# Designing an antibody against a bacterial 4Fe-4S dicluster protein

A tryptophan on a short helix, with leucines beside it and cysteine-bearing loops on either side, marks this site on a bacterial 4Fe-4S dicluster domain-containing protein. The binder is an antibody Fv. All structures and binding effects here are computed with a model, and none is measured.

Target: MEANKSRSLMPEIYVSRNRCKRCGVCIELCPSHVYVASEEGYPEPRNIEKCTQCQLCELWCPDYAIEIEVHEDER

Starting design: VH: QVQLVQSGAEVKKPGSSVKVSCKASGGTSRRYYLSWVRQAPGQGLEWMGGIIILQGTANYAQKFQGRVTITADESTSTAYMELSSLRSEDTAVYYCARISLDKHRPAYDVWGKGTTVTVSS VL: QSVLTQPPSVSAAPGQKVTISCSGSSSNIGIGHVSWYQQLPGTAPKLLIYDNNKRLSGIPDRFSGSKSGTSATLGITGLQTGDEADYYCGTMYFSGGPSYVFGGGTKLTVL

A model of the two together, with the target as the first chain:
């Protein structure tokens, strides 16, 4: 995946396994299906190229386990 | 200092629709979740639904599913709530309120002053 | 439908302490982040407490919040007549999509 040199178009998603209690809310709510559950039930952002940066998963995570590094294309 | 400016009071007949606007001004960020909360006279706060302004996807409380439509116009920083098939029990003050996505806390930290909608024959 | 239960009213004299409870369930308060809102007569609600126990900037430290299990509590010490208001708890939850719920509200009277 190639990003514009002056701007990164692909977000970074961090999942803290220390905080995550594997409730599955982020997997179910994501409209772009970014996450797939690991064998242990943790969200893995395997389809990150589909992320629209809506931040719903971050905002509604009861454990504060998800952080999205957001960027915008201002053009 | 961000402010949410709502449209003026409305008087409506049963069976009609109302559309209330909520414009964000004075803020530096366009990344927020904007929701509608109503309050009937002498009653508590009732969450109706919300929308992420930049994405345009709305979520609704089950009670209002099918009667409420929440939309946004990013270019004007304005959200709208339309409630159809009005009844007298829809008489209430309708607030818009927001959660800032930049602060990562699911709490309504800015509220509009409310729009009074009166439904009477 | 998610429900948060608050006492309809509480009262205490100026200078005293009051607590306001908010009872929910494992699906809302049990996993959610509780906020508290003050609504003075004739005004819009105003955020006091977020994330269970954190005060919004500018809120005096005589307002405090706590959460235990499926219940939350707002504490107000050093009561002033200006604290007469309706107080609402609120929390996020998930039910087929992102959702939010408020408690029924508590009228505080300062006698």
């Amino acid at each position: 995946m190639e990003a514009n040199k002056s701007r990164s178009l692909m977000p970074e998603i961090y999942v803290s396994r220390n905080r995550c209690k594997r409730c599955g809310v982020c997997i179910e709510l994501c409209p772009s299906h970014v996450y797939v559950a690991s064998e242990e039930g943790y969200p893995e952002p395997r389809n990150i190229e589909k992320c629209t940066q809506c931040q719903l998963c971050e905002l509604w995570c009861p454990d504060y386990a998800i952080e999205i590094e957001v960027h915008e294309d201002e053009r | 200092q961000v402010q949410l400016v709502q449209s003026g009071a409305e008087v409506k007949k049963p069976g009609s629709s109302v559309k209330v606007s909520c414009k964000a001004s004075g803020g530096t960020s366009r990344r927020y979740y904007l929701s509608w909360v109503r309050q009937a006279p002498g009653q508590g706060l009732e969450w109706m639904g919300g929308i992420i302004i930049l994405q345009g996807t709305a979520n609704y409380a089950q009670k209002f599913q099918g009667r409420v439509t929440i939309t946004a116009d990013e270019s004007t920083s304005t959200a709208y709530m339309e409630l159809s098939s009005l009844r007298s029990e829809d008489t209430a003050v309708y607030y818009c309120a927001r959660i800032s996505l930049d602060k990562h806390r699911p709490a309504y930290d800015v509220w509009g002053k409310g729009t009074t909608v009166t439904v009477s024959s | 439908q998610s429900v948060l239960t608050q006492p309809p009213s509480v009262s205490a004299a100026p200078g005293q302490k009051v607590t306001i409870s908010c009872s929910g369930s494992s699906s809302n308060i049990g996993i959610g982040h509780v906020s508290w809102y003050q609504q003075l007569p004739g005004t819009a609600p105003k955020l006091l407490i977020y994330d269970n126990n954190k005060r919004l900037s500018g809120i005096p430290d005589r307002f405090s919040g706590s959460k235990s299990g499926t219940s939350a509590t707002l504490g107000i010490t050093g009561l002033q007549t200006g604290d007469e208001a309706d107080y609402y708890c609120g929390t996020m939850y998930f039910s087929g999509g992102p959702s939010y719920v408020f408690g029924g509200g508590t009228k505080l009277t300062v006698l």

H: and L: mark heavy- and light-chain residues, and target residues have no prefix. Numbering runs sequentially along each chain.

At the start, CDR-L3 meets the tryptophan, W60, while CDR-L1 and CDR-L2 cover P62 and Y64. The heavy chain lies along C54, Q55, L56 and L59 and forms salt bridges with E72.

## H:Q55S and H:P106Q

What do a smaller residue in CDR-H2 and a polar one in CDR-H3 bring? This candidate is expected to be a much stronger binder, and both edits are kept. H:Q55 only rested against C54, whereas serine hydrogen-bonds to C54's backbone and to target Q55. H:P106 grazed L59 and Y64, whereas glutamine bonds to the backbone of L59, W60 and C61 and engages Y64. Satisfying these polar groups probably helps, but the pose also shifts, and neither edit can be credited alone.

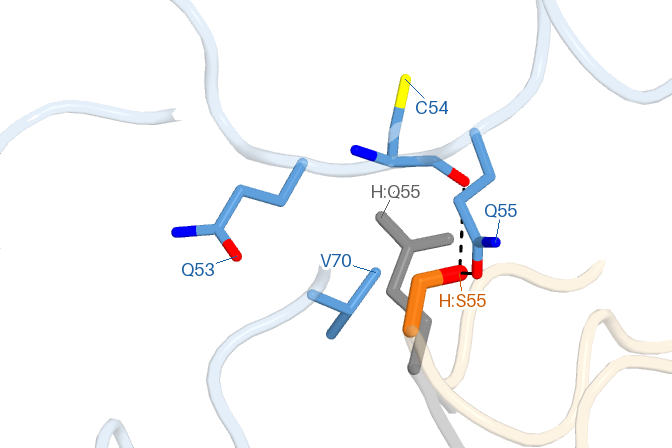
H:Q55S near C54 and Q55, with the old binder laid onto the new pose, the old side chain gray, the new one orange and target residues blue. Each close-up shows one of several predicted models, with close polar atoms joined by dashes; the discussion ignores those that don't recur across predictions.

## H:I52E

How does CDR-H2 take a negative charge? The edit is predicted to be very damaging and is dropped. Isoleucine lay against Q55, L56 and L59, while glutamate meets C54 and L56. The pose shifts, breaking the salt bridges from H:R30 to E72 and H:R31 to E58. An unpaired charge probably suits this leucine patch poorly.

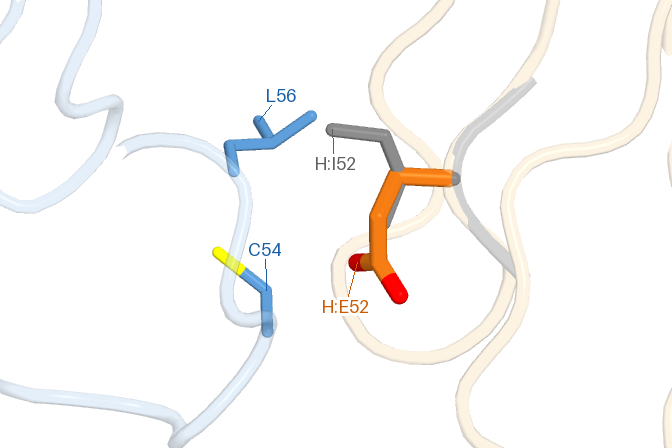
H:I52E beside C54 and L56, with the old binder laid onto the new pose.

## H:Y33M and H:I52F

What if a ring leaves CDR-H1 and another enters CDR-H2? The candidate ranks worse than the best design so far and is set aside. Both new side chains keep the old contacts and add W60. However, H:S55 loses its backbone bond to Q55, and H:T57 lets go of C54 and L56. The extra bulk in CDR-H2 may displace its neighbors.

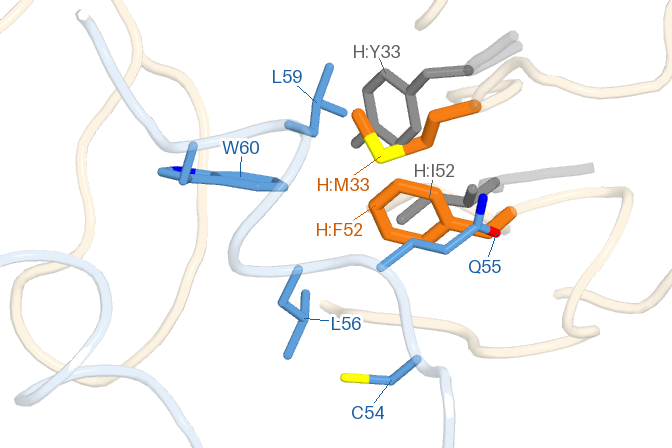
H:I52F and H:Y33M with C54, Q55, L56, L59 and W60.

## H:S55T and H:H104Y

Do slightly larger residues in CDR-H2 and CDR-H3 matter? The pair is predicted to be tolerated, with no gain, and is not kept. Threonine retains the bond to C54's backbone and reaches V70, but gives up those to Q55. H:Y104 abandons the histidine's hold on Y64, which H:R105 takes over, perhaps compensating.

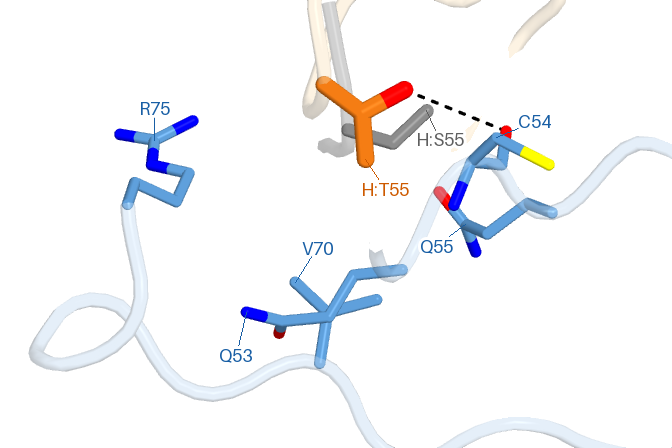
H:S55T among Q53, C54, Q55, V70 and R75.

## H:Y33L and L:F94Y

What comes of removing a ring from CDR-H1 and adding a hydroxyl to CDR-L3? The ranking stays about the same, so neither edit is adopted. Leucine touches L59 as tyrosine did, suggesting that a nonpolar side chain suffices. L:Y94 stays on V25 and W60, trading contact with E28 and L29 for a hydrogen bond to W60's backbone.

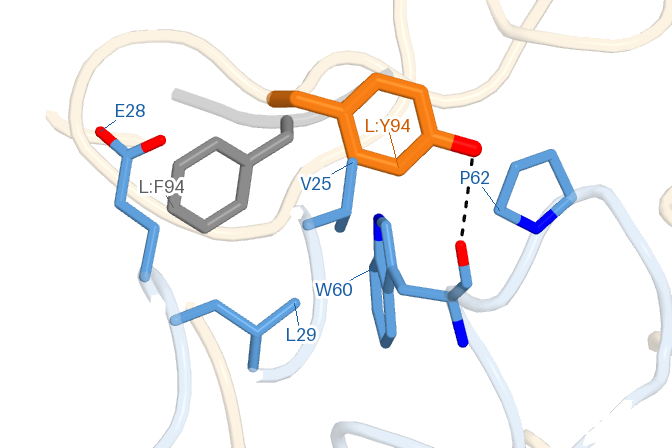
L:F94Y with V25, E28, L29, W60 and P62.

## H:R31T and H:L54P

How do a threonine in CDR-H1 and a proline in CDR-H2 fare? They are computed to be highly unfavorable and are discarded. H:R31 had paired with E58 and H:L54 had touched V70, but the model cannot place this candidate reliably. Losing the charge or constraining the loop could each be responsible.

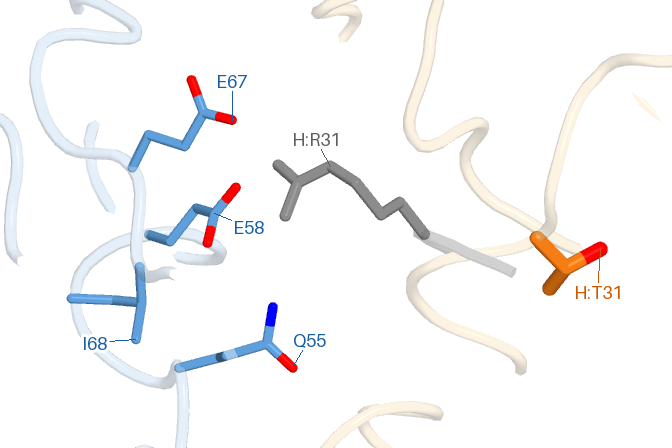
H:R31T near Q55 and E58, with the variant laid onto the earlier design's pose.

## H:L54M and H:H104Y

What about methionine in CDR-H2 alongside the CDR-H3 tyrosine? A much weaker binder is expected, and the pair is dropped. Methionine still meets V70, while H:Y104 only brushes Y64 and H:R105 steps in again. Hydrogen bonds from H:S55 to Q55 and H:Q106 to L59 disappear. H:H104Y was tolerated with H:S55T, so suspicion falls on the methionine or this combination.

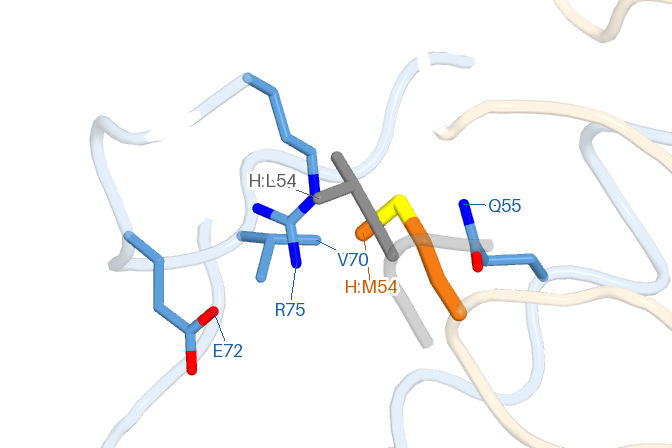
H:L54M beside Q55, V70, E72 and R75.

## H:R105S and H:Q106Y

What follows from changing adjacent CDR-H3 residues? This is predicted to be very harmful, and neither edit stays. No trustworthy pose emerges. The arginine had little contact with Y64, whereas the glutamine bonded to the backbone from L59 to C61. Losing its amide is the likelier cause, though the edits are not separated.

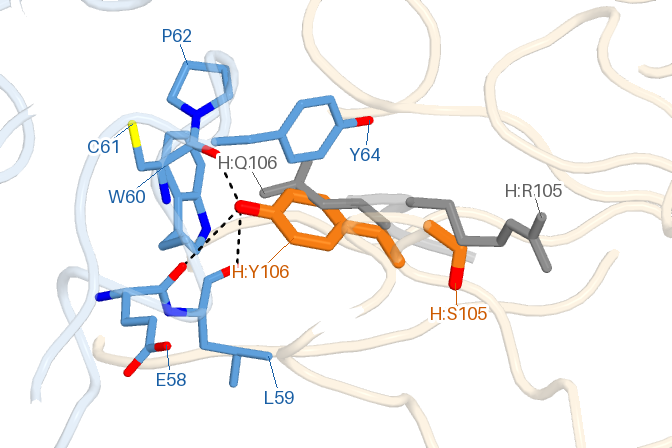
H:Q106Y and H:R105S with the stretch from E58 to P62, and Y64.

## L:Y93E

How does CDR-L3 take a negative charge? The edit is predicted to be advantageous and joins the best design so far. Tyrosine and glutamate both merely skim W60, so the contacts do not explain the gain.

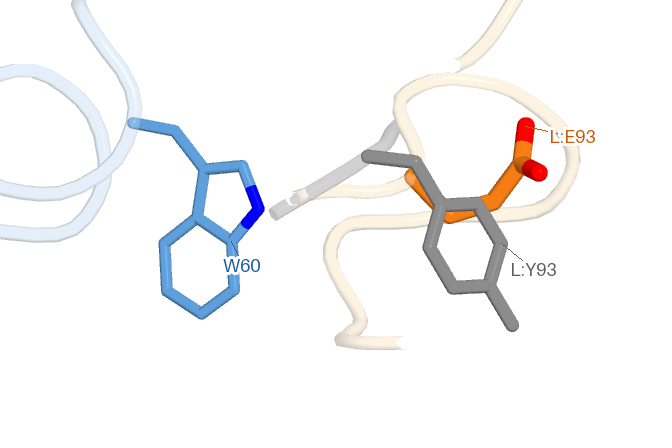
L:Y93E next to W60.

## H:L54F and L:F94N

What happens when CDR-H2 gains a phenylalanine and CDR-L3 loses one? The candidate ranks far worse and is left behind. H:F54 keeps V70 and adds E72 but loses a backbone bond to R75, while H:S55 detaches from Q55. L:N94 hydrogen-bonds to E28 instead of covering V25 and W60. Either a disturbed CDR-H2 or the uncovered nonpolar patch could be costly.

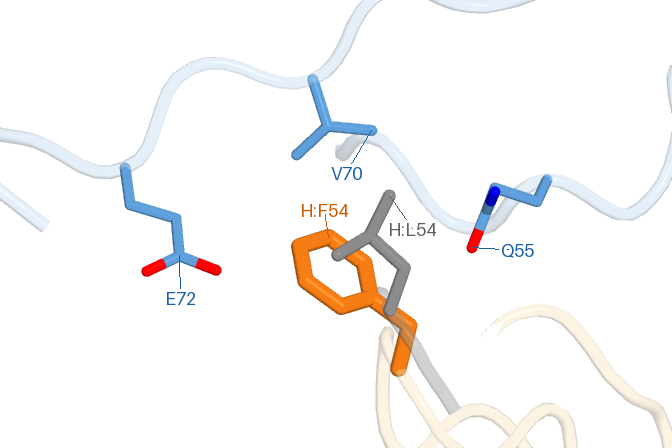
H:L54F beside Q55, V70 and E72.

## H:I52M and L:G32Y

What do a flexible side chain in CDR-H2 and a ring in CDR-L1 do? Together they are computed to be favorable, and both are carried forward. Glycine had no lasting contact, but L:Y32 lies against W60 and P62 and hydrogen-bonds to W60's backbone. H:M52 keeps Q55 but leaves L56 and L59, and H:S55 releases Q55. The tyrosine seems the likelier contributor, although it is not tested alone.

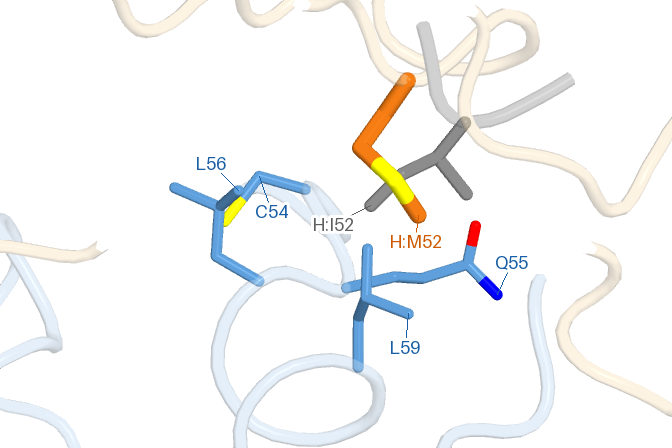
H:I52M with C54, Q55, L56 and L59.

## L:P98Y

How does tyrosine compare with this CDR-L3 proline? It is expected to give a weaker binder, so proline stays. Tyrosine keeps L29 and W60 and adds L56, but H:T57 loses L56. The ring may simply compete for that space, or the loop may need proline's rigidity.

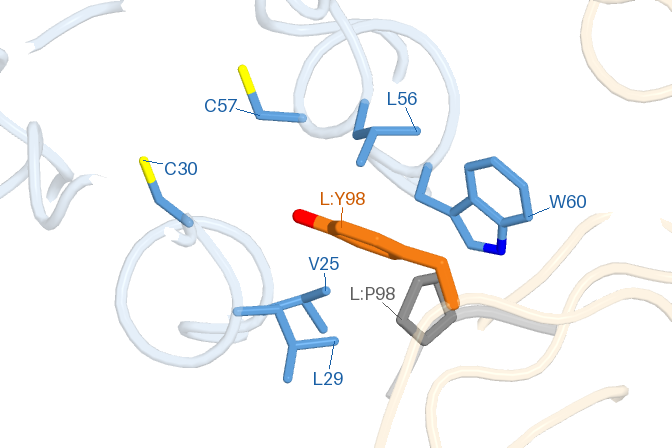
L:P98Y among V25, L29, L56 and W60.

## H:R105F

Does the positive charge in this part of CDR-H3 matter? Removing it is predicted to be harmless but no improvement, and arginine remains. It leans on Y64, close to the like-charged R19. Phenylalanine removes that possible repulsion but hardly reaches Y64, which H:H104 picks up. The effects may cancel.

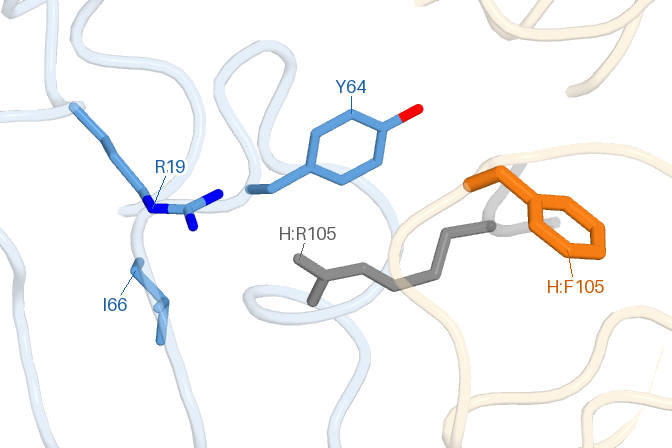
H:R105F near R19, Y64 and I66.

## H:Y33V and H:N59D

How do valine in CDR-H1 and aspartate in CDR-H2 work out? They are predicted to be severely damaging and are not retained. Valine keeps L59 but loses W60, and L:E93 and L:S99 lose their backbone bonds to W60. Aspartate, like asparagine, only skirts L56. Valine may be too short to support the tryptophan, or the charge may be unwelcome near nonpolar residues.

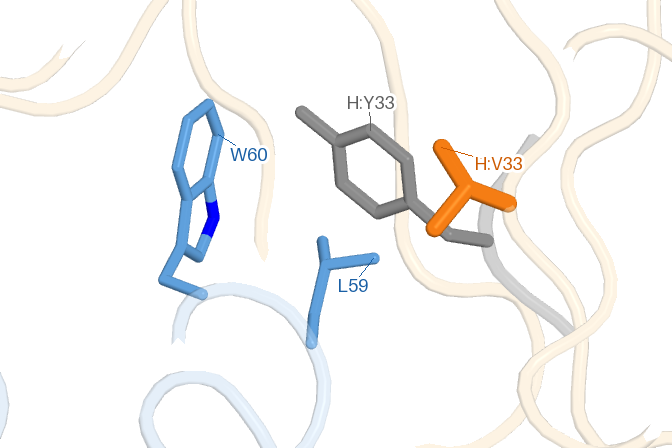
H:Y33V beside L59 and W60.

## H:Q106W and L:Y32I

What is the effect of more hydrophobic residues in CDR-H3 and CDR-L1? The candidate is expected to be a far weaker binder and is dropped. Tryptophan still bonds to L59 and spreads over C61, P62 and Y64, but loses the bond to C61. Isoleucine gives up the tyrosine's bond to W60 and its contact with P62, and L:I31 also leaves P62. Nonpolar surface seems a poor substitute for these backbone bonds.

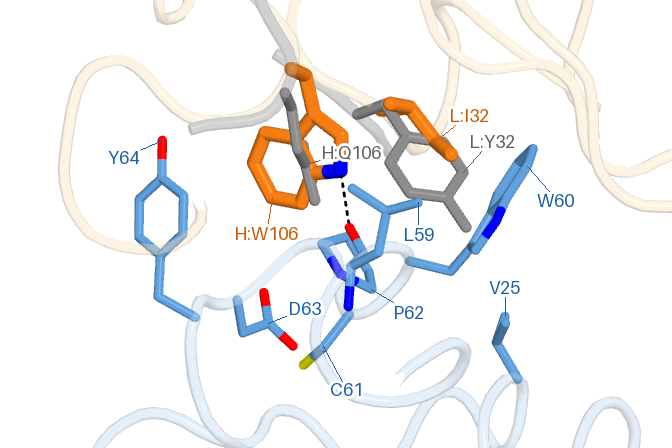
H:Q106W and L:Y32I around the stretch from L59 to Y64.

## H:N59Y and L:P98K

What do tyrosine in CDR-H2 and lysine in CDR-L3 offer? The pair ranks worse, leaving the best design so far unchanged. H:Y59 makes fuller contact with L56, and lysine touches L29 and W60 as proline did. Elsewhere, the H:R30 salt bridge to E72 and the L:I31 contact with P62 are lost. Losing proline may again matter, but this pair cannot establish that.

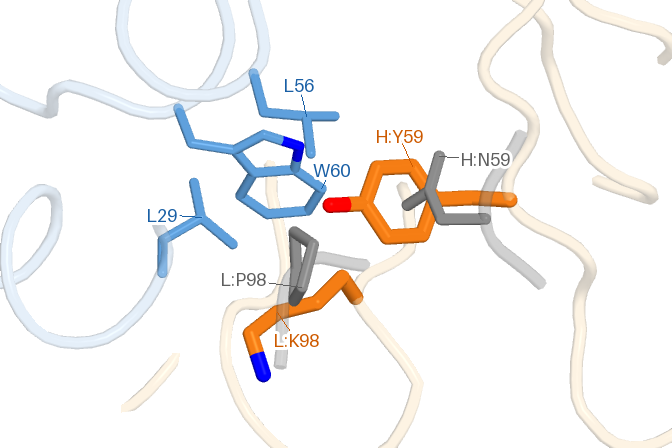
L:P98K and H:N59Y with L29, L56 and W60.

## What this target wants

The best design overall carries H:I52M, H:Q55S, H:P106Q, L:G32Y and L:Y93E. It is expected to be a much stronger binder than the start, and its interface is modelled with confidence.

Final design: VH: QVQLVQSGAEVKKPGSSVKVSCKASGGTSRRYYLSWVRQAPGQGLEWMGGIMILSGTANYAQKFQGRVTITADESTSTAYMELSSLRSEDTAVYYCARISLDKHRQAYDVWGKGTTVTVSS VL: QSVLTQPPSVSAAPGQKVTISCSGSSSNIGIYHVSWYQQLPGTAPKLLIYDNNKRLSGIPDRFSGSKSGTSATLGITGLQTGDEADYYCGTMEFSGGPSYVFGGGTKLTVL

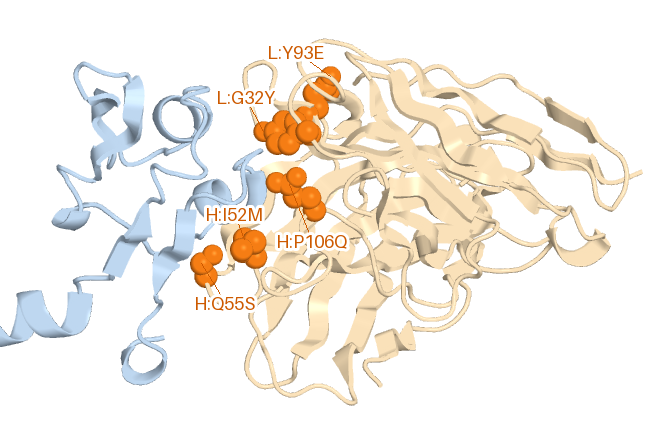
The final complex, with the target pale blue, the binder pale orange and side chains that differ from the start as orange spheres.

The predictions favor surrounding W60 and its neighbors with nonpolar and aromatic side chains: H:Y33, L:Y32, L:M92, L:P98 and, toward V25 and L29, L:F94. They also favor hydrogen-bond partners for the backbone from L59 to C61, supplied by H:Q106 and L:Y32. L:H33 and L:D51 bond to Y64, while H:R30 and H:R31 pair with E72 and E58. Near C54 and Q55, a small polar residue at H:55 and an uncharged, nonaromatic one at H:52 fare best. Glutamate is preferred to tyrosine at L:93 for reasons the contacts leave open.

Single edits argue against glutamate at H:52 and tyrosine at L:98. Paired edits, less decisively, warn against replacing H:L54, putting an aromatic at H:106, valine at H:33 or asparagine at L:94. An added contact is not enough by itself, since several candidates gain one, lose others elsewhere and rank worse.